Interface chemistry of a minibinder against a WapI family immunity protein

The starting design was a 68-residue minibinder that lay against a WapI family immunity protein from Leptospira levettii, making contact through its first helix, the following loop and the start of its second helix. All structures and binding effects described here are computed estimates that await experimental confirmation.

Target sequence: MIEFHSEQTNQSFLLKALGYQFPNGNESDFDDNWLNFEIEFRQDDQVSKKIDPLLLTWECIELSNWVLDFFSLPVGEKIMNLENTLCFTKREFGLDITETNIRIQIHKSLISFPIDTEEAVLDFQITESECLKISEAFGQILHSFPIVSKG

Starting design: QRPPFRFEGDRVVFDPDFVAIFARRLDRKFGRPFTFREAEALLEELYRELGDAEAIFALFGLPFPELR

Structure prediction before any mutation:
Amino acid sequence: MIEFHSEQTNQSFLLKALGYQFPNGNESDFDDNWLNFEIEFRQDDQVSKKIDPLLLTWECIELSNWVLDFFSLPVGEKIMNLENTLCFTKREFGLDITETNIRIQIHKSLISFPIDTEEAVLDFQITESECLKISEAFGQILHSFPIVSKG
Amino acid sequence: QRPPFRFEGDRVVFDPDFVAIFARRLDRKFGRPFTFREAEALLEELYRELGDAEAIFALFGLPFPELR
């Protein structure tokens, strides 16, 4: 499970892979590789919890690699899922150079309550150790739900 | 930015990422999964009728995607 927590702001963001959208497979690589995720976040005393076919199996690898190299990425570097409903952005270092801001933008279609804006925005300060843990969590999804490849 | 489709002779050919996005947006709209083939077939059929991919998304009240 992918986890971001901030005690200071009482915010959290959680991703949990549940399984293939089409567990019996199909002829398309996209169909065979969509994963249903449970998407949960807490902000401003509200909790959103929703299930969505958020990521393809190979997007989990892309996210794993991206976050593994997070501290070496240029400020402003972004990664997003195919639909651009979830976006991660590297922002400036915190007060301590051992921490760097990651911004998570969540499109309203993934949010279980109505909002006035197009997206929710969460900011977290993370360390290199946390980047390794998050990268490993994305990679571990593939142990349960490997890439289905026709070639 | 990639175009969402191209022409091969008289045929429209949709970018596979565009088809996959359409399938996911149909899924949310109708509350059931759509396969790649179902989404592709619907795009092809409606494109023949409407001649405009933005009009197809508008018909379903769906936002038009931008490909990277």

Along helix 1, P16 and A20 rested on target F30, D17 and I21 met target L82, and R28 formed salt bridges with target D52 and E83. Each variant was built on, and compared with, the best design so far, called the current lead.

The first variant combined F34D and T35W in the loop, where F34 grazed target F22 and D31, and T35 lay against F22. Taken together, the edits appeared to disfavor predicted binding strongly. No reliable bound arrangement emerged, and neither edit could be blamed individually.

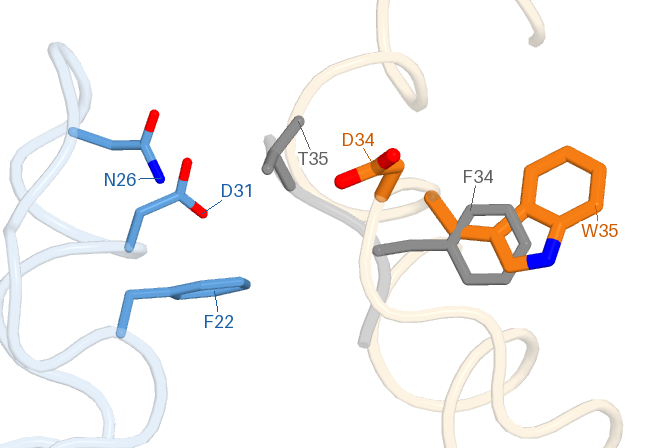
F34D and T35W overlaid on the earlier pose near target F22, N26 and D31, with old side chains gray, new ones orange and target residues blue. Throughout, dashed lines are the polar contacts of just the one model drawn; some don't hold up in repeat predictions, and the text doesn't count them.

R24M replaced a helix 1 arginine that hydrogen-bonded to target Q21 and lay against W34 and P53. As a result, predicted affinity decreased sharply. Methionine still touched target W34 and P53 and reached E83, suggesting that nonpolar contact could not replace a charged, hydrogen-bonding group.

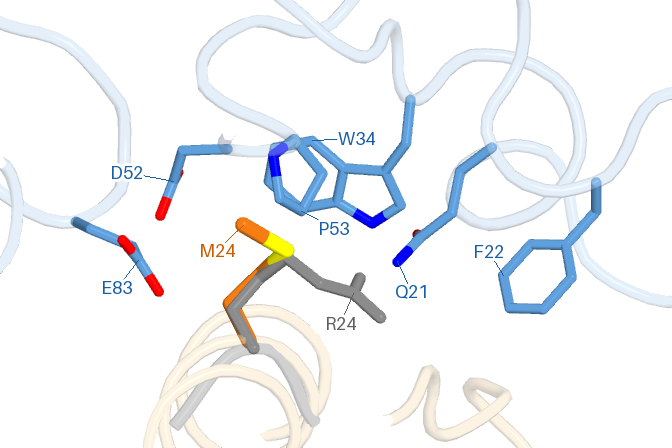
R24M among target Q21, F22, W34, D52, P53 and E83.

D27S changed a helix 1 aspartate that also hydrogen-bonded to target Q21. The substitution enhanced predicted affinity, and this variant became the current lead. Serine made no lasting contact, but binder R24 exchanged its bond to target Q21 for salt bridges with D52 and E83, while binder R25 lost its bridge to E83. Removing a nearby negative charge may have freed R24 to engage the target's acids.

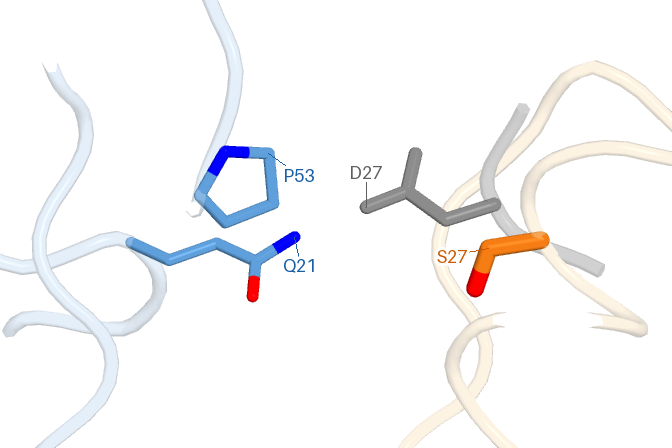
D27S beside target Q21 and P53.

R24N altered that newly bridged arginine, and was paired with F36W in helix 2, where phenylalanine contacted target S28 and F30 and made a backbone hydrogen bond to D31. In this variant, the modelled interaction was greatly weakened. Tryptophan kept those contacts, whereas asparagine offered hydrogen bonds to target E83 and the P53 backbone in place of salt bridges. The lost charge was a plausible cause, although the edits were not separated.

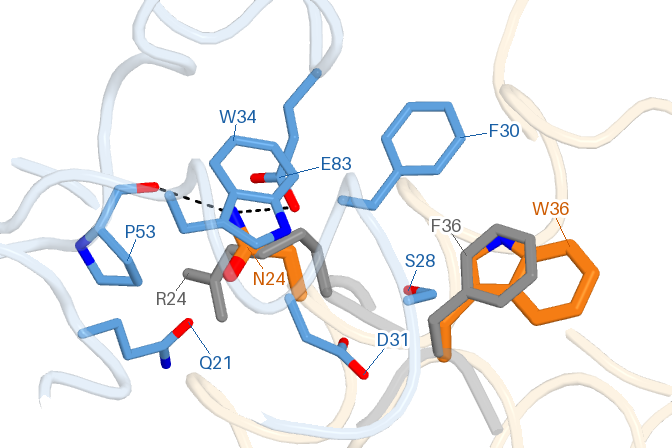
R24N and F36W with target Q21, S28, F30, D31, W34, P53 and E83.

L59F changed a helix 3 residue with no stable target contact. Engineered into the current lead, it roughly preserved predicted binding and was not kept. Phenylalanine also stayed clear of the target, which probably explained the indifference.

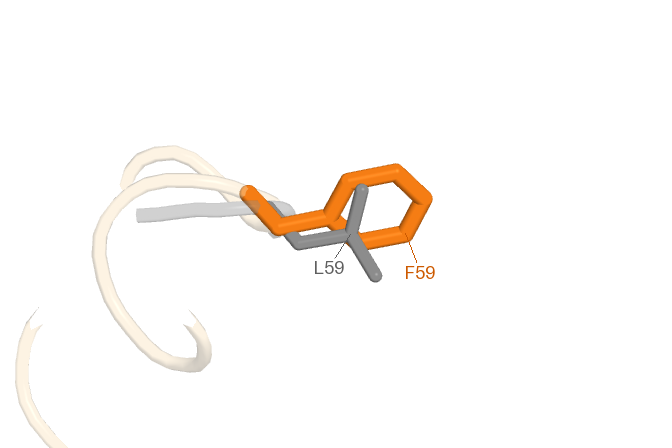
L59F, with no target residue near enough to draw.

R37E reversed the charge of a helix 2 residue lying against target E27 and near K150. Taken on its own, it appeared to disfavor computed binding heavily. The glutamate still touched target E27, so repulsion between the two acids was a likely reason.

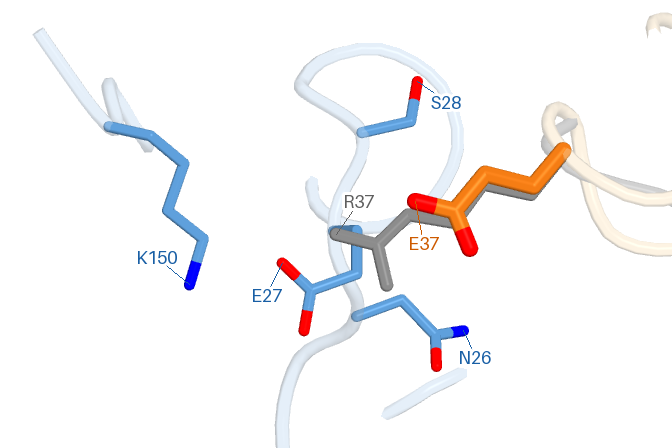
R37E near target N26, E27, S28 and K150.

D17E lengthened a helix 1 side chain resting on target L82. Predicted affinity held, and the current lead was unchanged. The extra methylene let glutamate reach target F30 as well, apparently with little benefit.

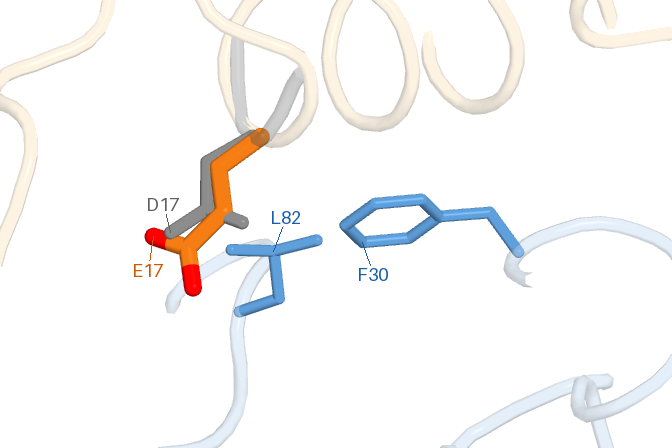
D17E beside target F30 and L82.

R28H and R37Q replaced two arginines, the first bridging to target D52 and E83 and touching S109, the second lying against target E27. The substitutions greatly reduced predicted affinity, and the binder could not be placed with confidence. A short, mostly neutral histidine would be unlikely to sustain both salt bridges, though R37Q may also have contributed.

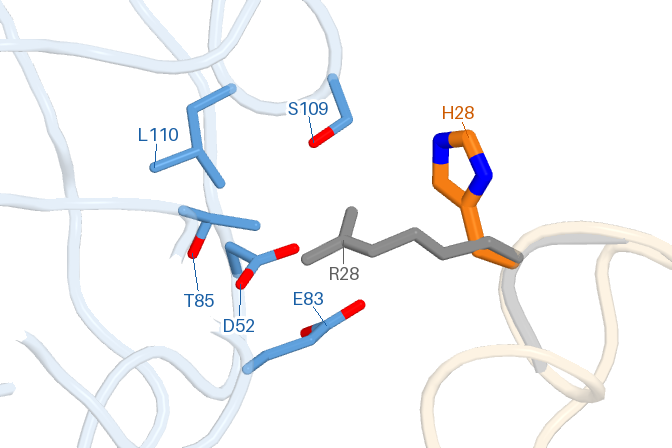
R28H overlaid on the earlier pose near target D52, E83, T85, S109 and L110.

P16W put tryptophan in place of the helix 1 proline that sat on target F30. In this variant, the computed interaction was severely weakened, with no dependable pose. The indole may have been too bulky, or proline's rigidity may have helped shape the helix.

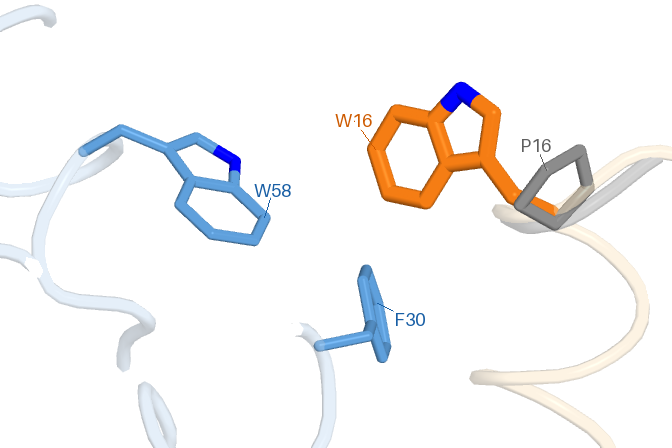
P16W near target F30 and W58.

R6S, at a strand 1 position without stable target contact, was combined with R37E, at the arginine beside target E27. Engineered into the current lead, the pair loosened predicted binding. Binder E37 again lay near the like charge of target E27. The loss was smaller than with R37E alone, a difference the contacts did not explain.

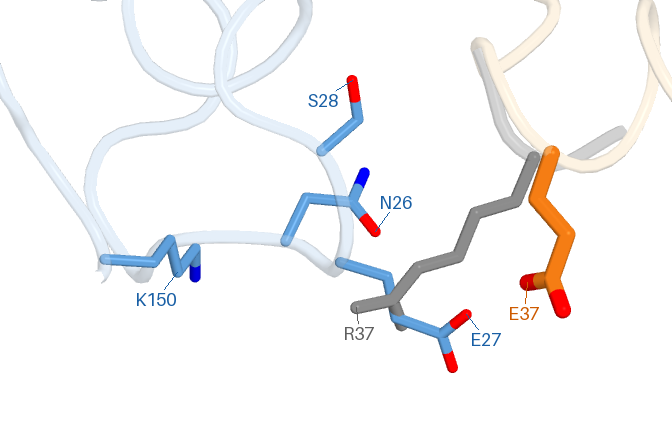
R37E in the double variant, near target N26, E27, S28 and K150.

R24A truncated the arginine that lay across target W34 and P53 and paired with D52 and E83. Taken on its own, it appeared to disfavor modelled binding strongly. Alanine retained only a contact with target E83, so the loss of both packing and charge probably accounted for the result.

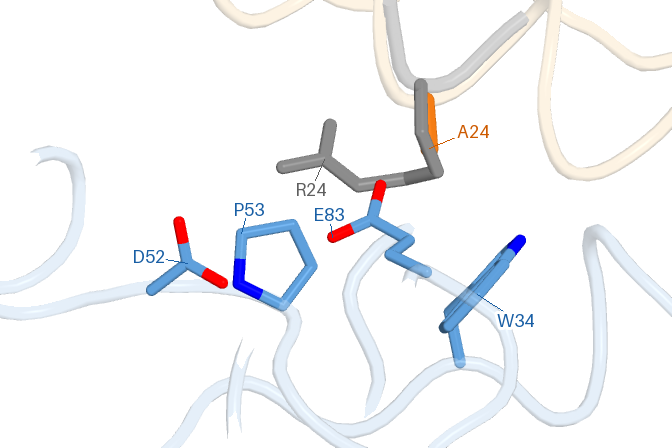
R24A with target W34, D52, P53 and E83.

P16F exchanged the proline on target F30 for phenylalanine. As a result, expected affinity fell steeply, and no trustworthy pose was found. Two aromatic residues had now behaved alike, suggesting a need for proline's compactness or its backbone constraint.

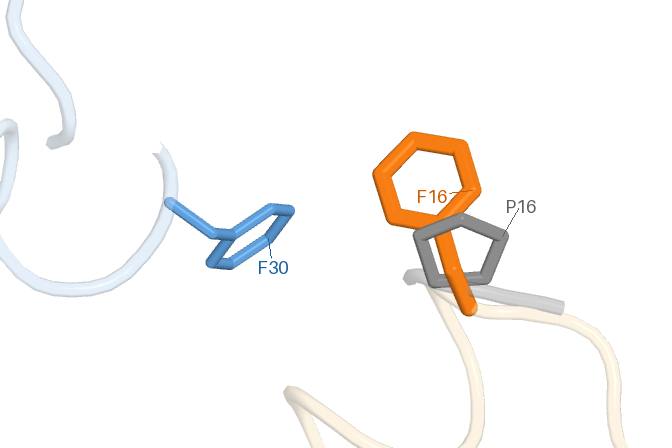
P16F beside target F30.

D17E, at the contact with target L82, was next paired with L59F, outside the interface. The substitutions were about neutral with respect to predicted affinity and were not adopted. Binder E17 again reached target F30 while binder F59 stayed unengaged, mirroring the single edits.

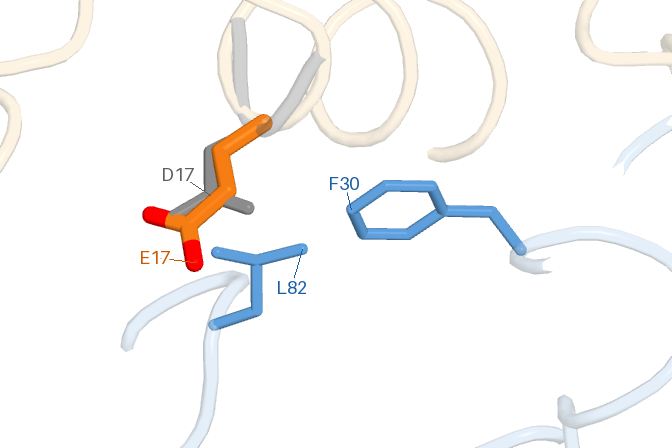
D17E in the variant with L59F, beside target F30 and L82.

The same D17E edit beside target L82 was then combined with F5L, at a strand 1 position lacking any persistent target contact. In this variant, the predicted interaction was strengthened, and both edits entered the current lead. Binder E17 touched target F30 and L82, while binder L5 remained off the interface. Since D17E alone had been neutral, the gain seemed to require F5L, alone or in combination. The contacts did not explain it: binder R37 no longer lay near the like charge of target K150, but that had also occurred in neutral variants.

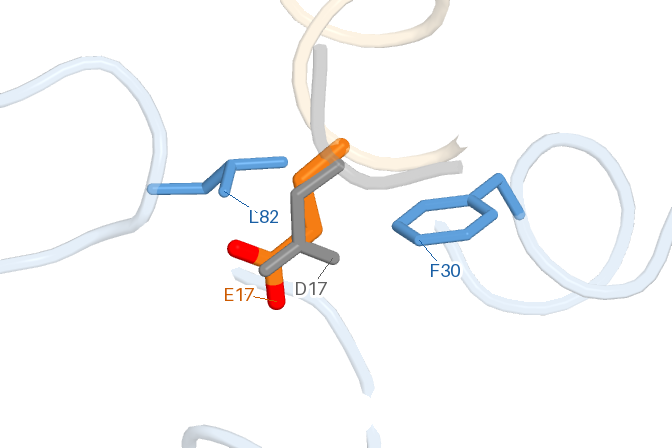
D17E in the variant with F5L, beside target F30 and L82.

F36Y added a hydroxyl to the helix 2 ring lying on target S28 and F30. Engineered into the current lead, it left predicted binding about the same and was not retained. Tyrosine kept both contacts and the backbone hydrogen bond to target D31, so the hydroxyl seemed to add little.

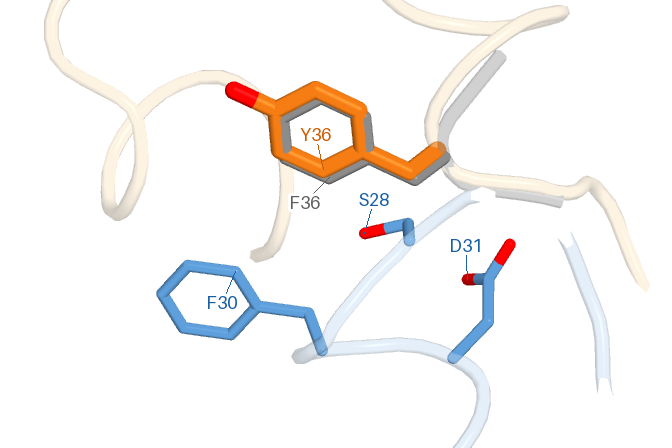
F36Y with target S28, F30 and D31.

R24K and R25Y changed adjacent helix 1 arginines, one bridging to target D52 and E83, the other only brushing E83. Taken together, they appeared to disfavor computed binding. Lysine kept the packing and the bridge to target E83 and hydrogen-bonded to the P53 backbone, but lost D52; tyrosine settled against E83. Arginine's broad guanidinium group may span two acids better than a single amine, although R25Y could share responsibility.

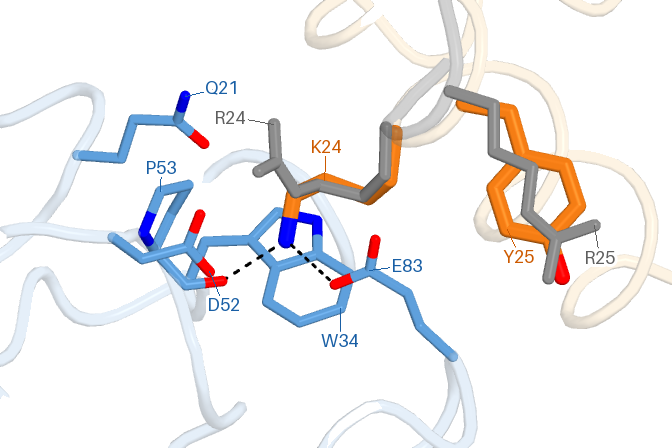
R24K and R25Y near target Q21, W34, D52, P53 and E83.

E17Q removed the charge from the helix 1 residue touching target F30 and L82. Predicted affinity held, and the current lead kept its glutamate. Glutamine made the same contacts, implying that charge mattered little here.

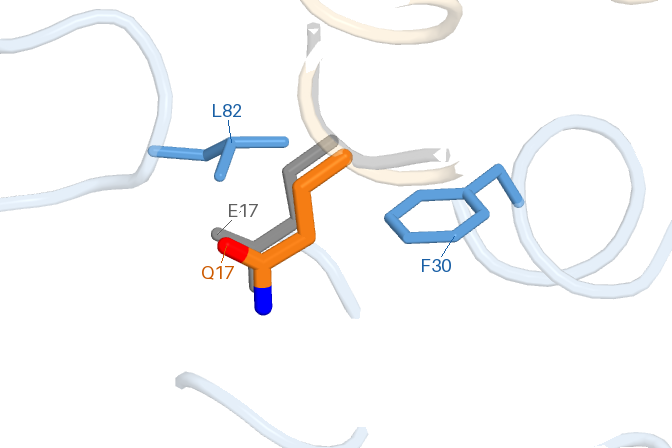
E17Q beside target F30 and L82.

F34K in the loop and R37G in helix 2 replaced residues that by then only skimmed target F22 and D31, respectively. The substitutions greatly reduced predicted affinity and left the binder's placement uncertain. Such light contacts hardly explained the loss; phenylalanine may have supported the binder's fold, or glycine may have destabilized the helix.

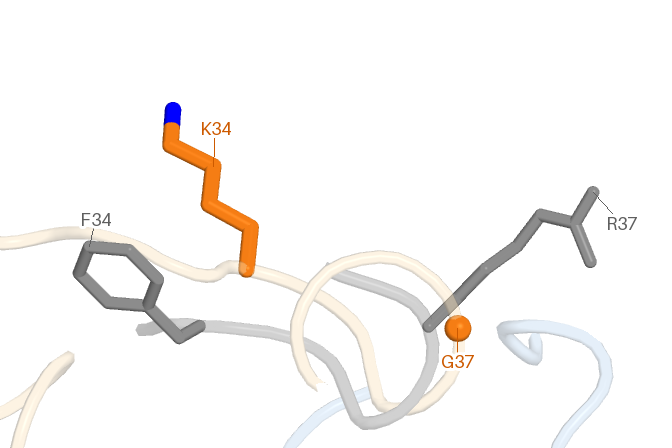
F34K and R37G overlaid on the earlier pose, with no target residue near enough to draw.

The best design overall carried F5L, D17E and D27S. It was predicted to bind far better than the starting design, with a confidently modelled interface.

Final design: QRPPLRFEGDRVVFDPEFVAIFARRLSRKFGRPFTFREAEALLEELYRELGDAEAIFALFGLPFPELR

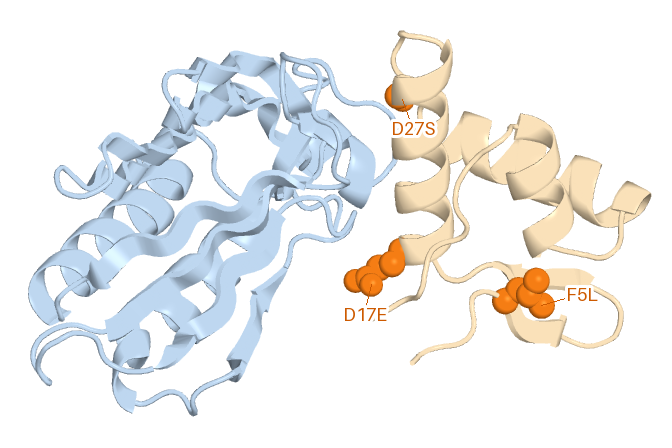
The final complex, with the target pale blue, the binder pale orange and the side chains changed by F5L, D17E and D27S as orange spheres.

The predictions favored a binder presenting arginines at positions 24 and 28 to target D52 and E83, with R24 also lying across target W34 and P53, and with serine rather than aspartate nearby at 27. The evidence was firmest for R24, as R28 was changed only alongside another edit. Around target F30 and L82, they favored proline at binder position 16 and accepted phenylalanine or tyrosine at 36 and an acid or amide at 17. Binder A20 and I21 completed that patch, P33 met target F22, and R68 paired with target E59, though none of these was varied. The changes to avoid were replacing R24, placing an aromatic residue at 16 and setting an acid at 37 beside target E27; paired edits also cautioned against a charged residue at 34.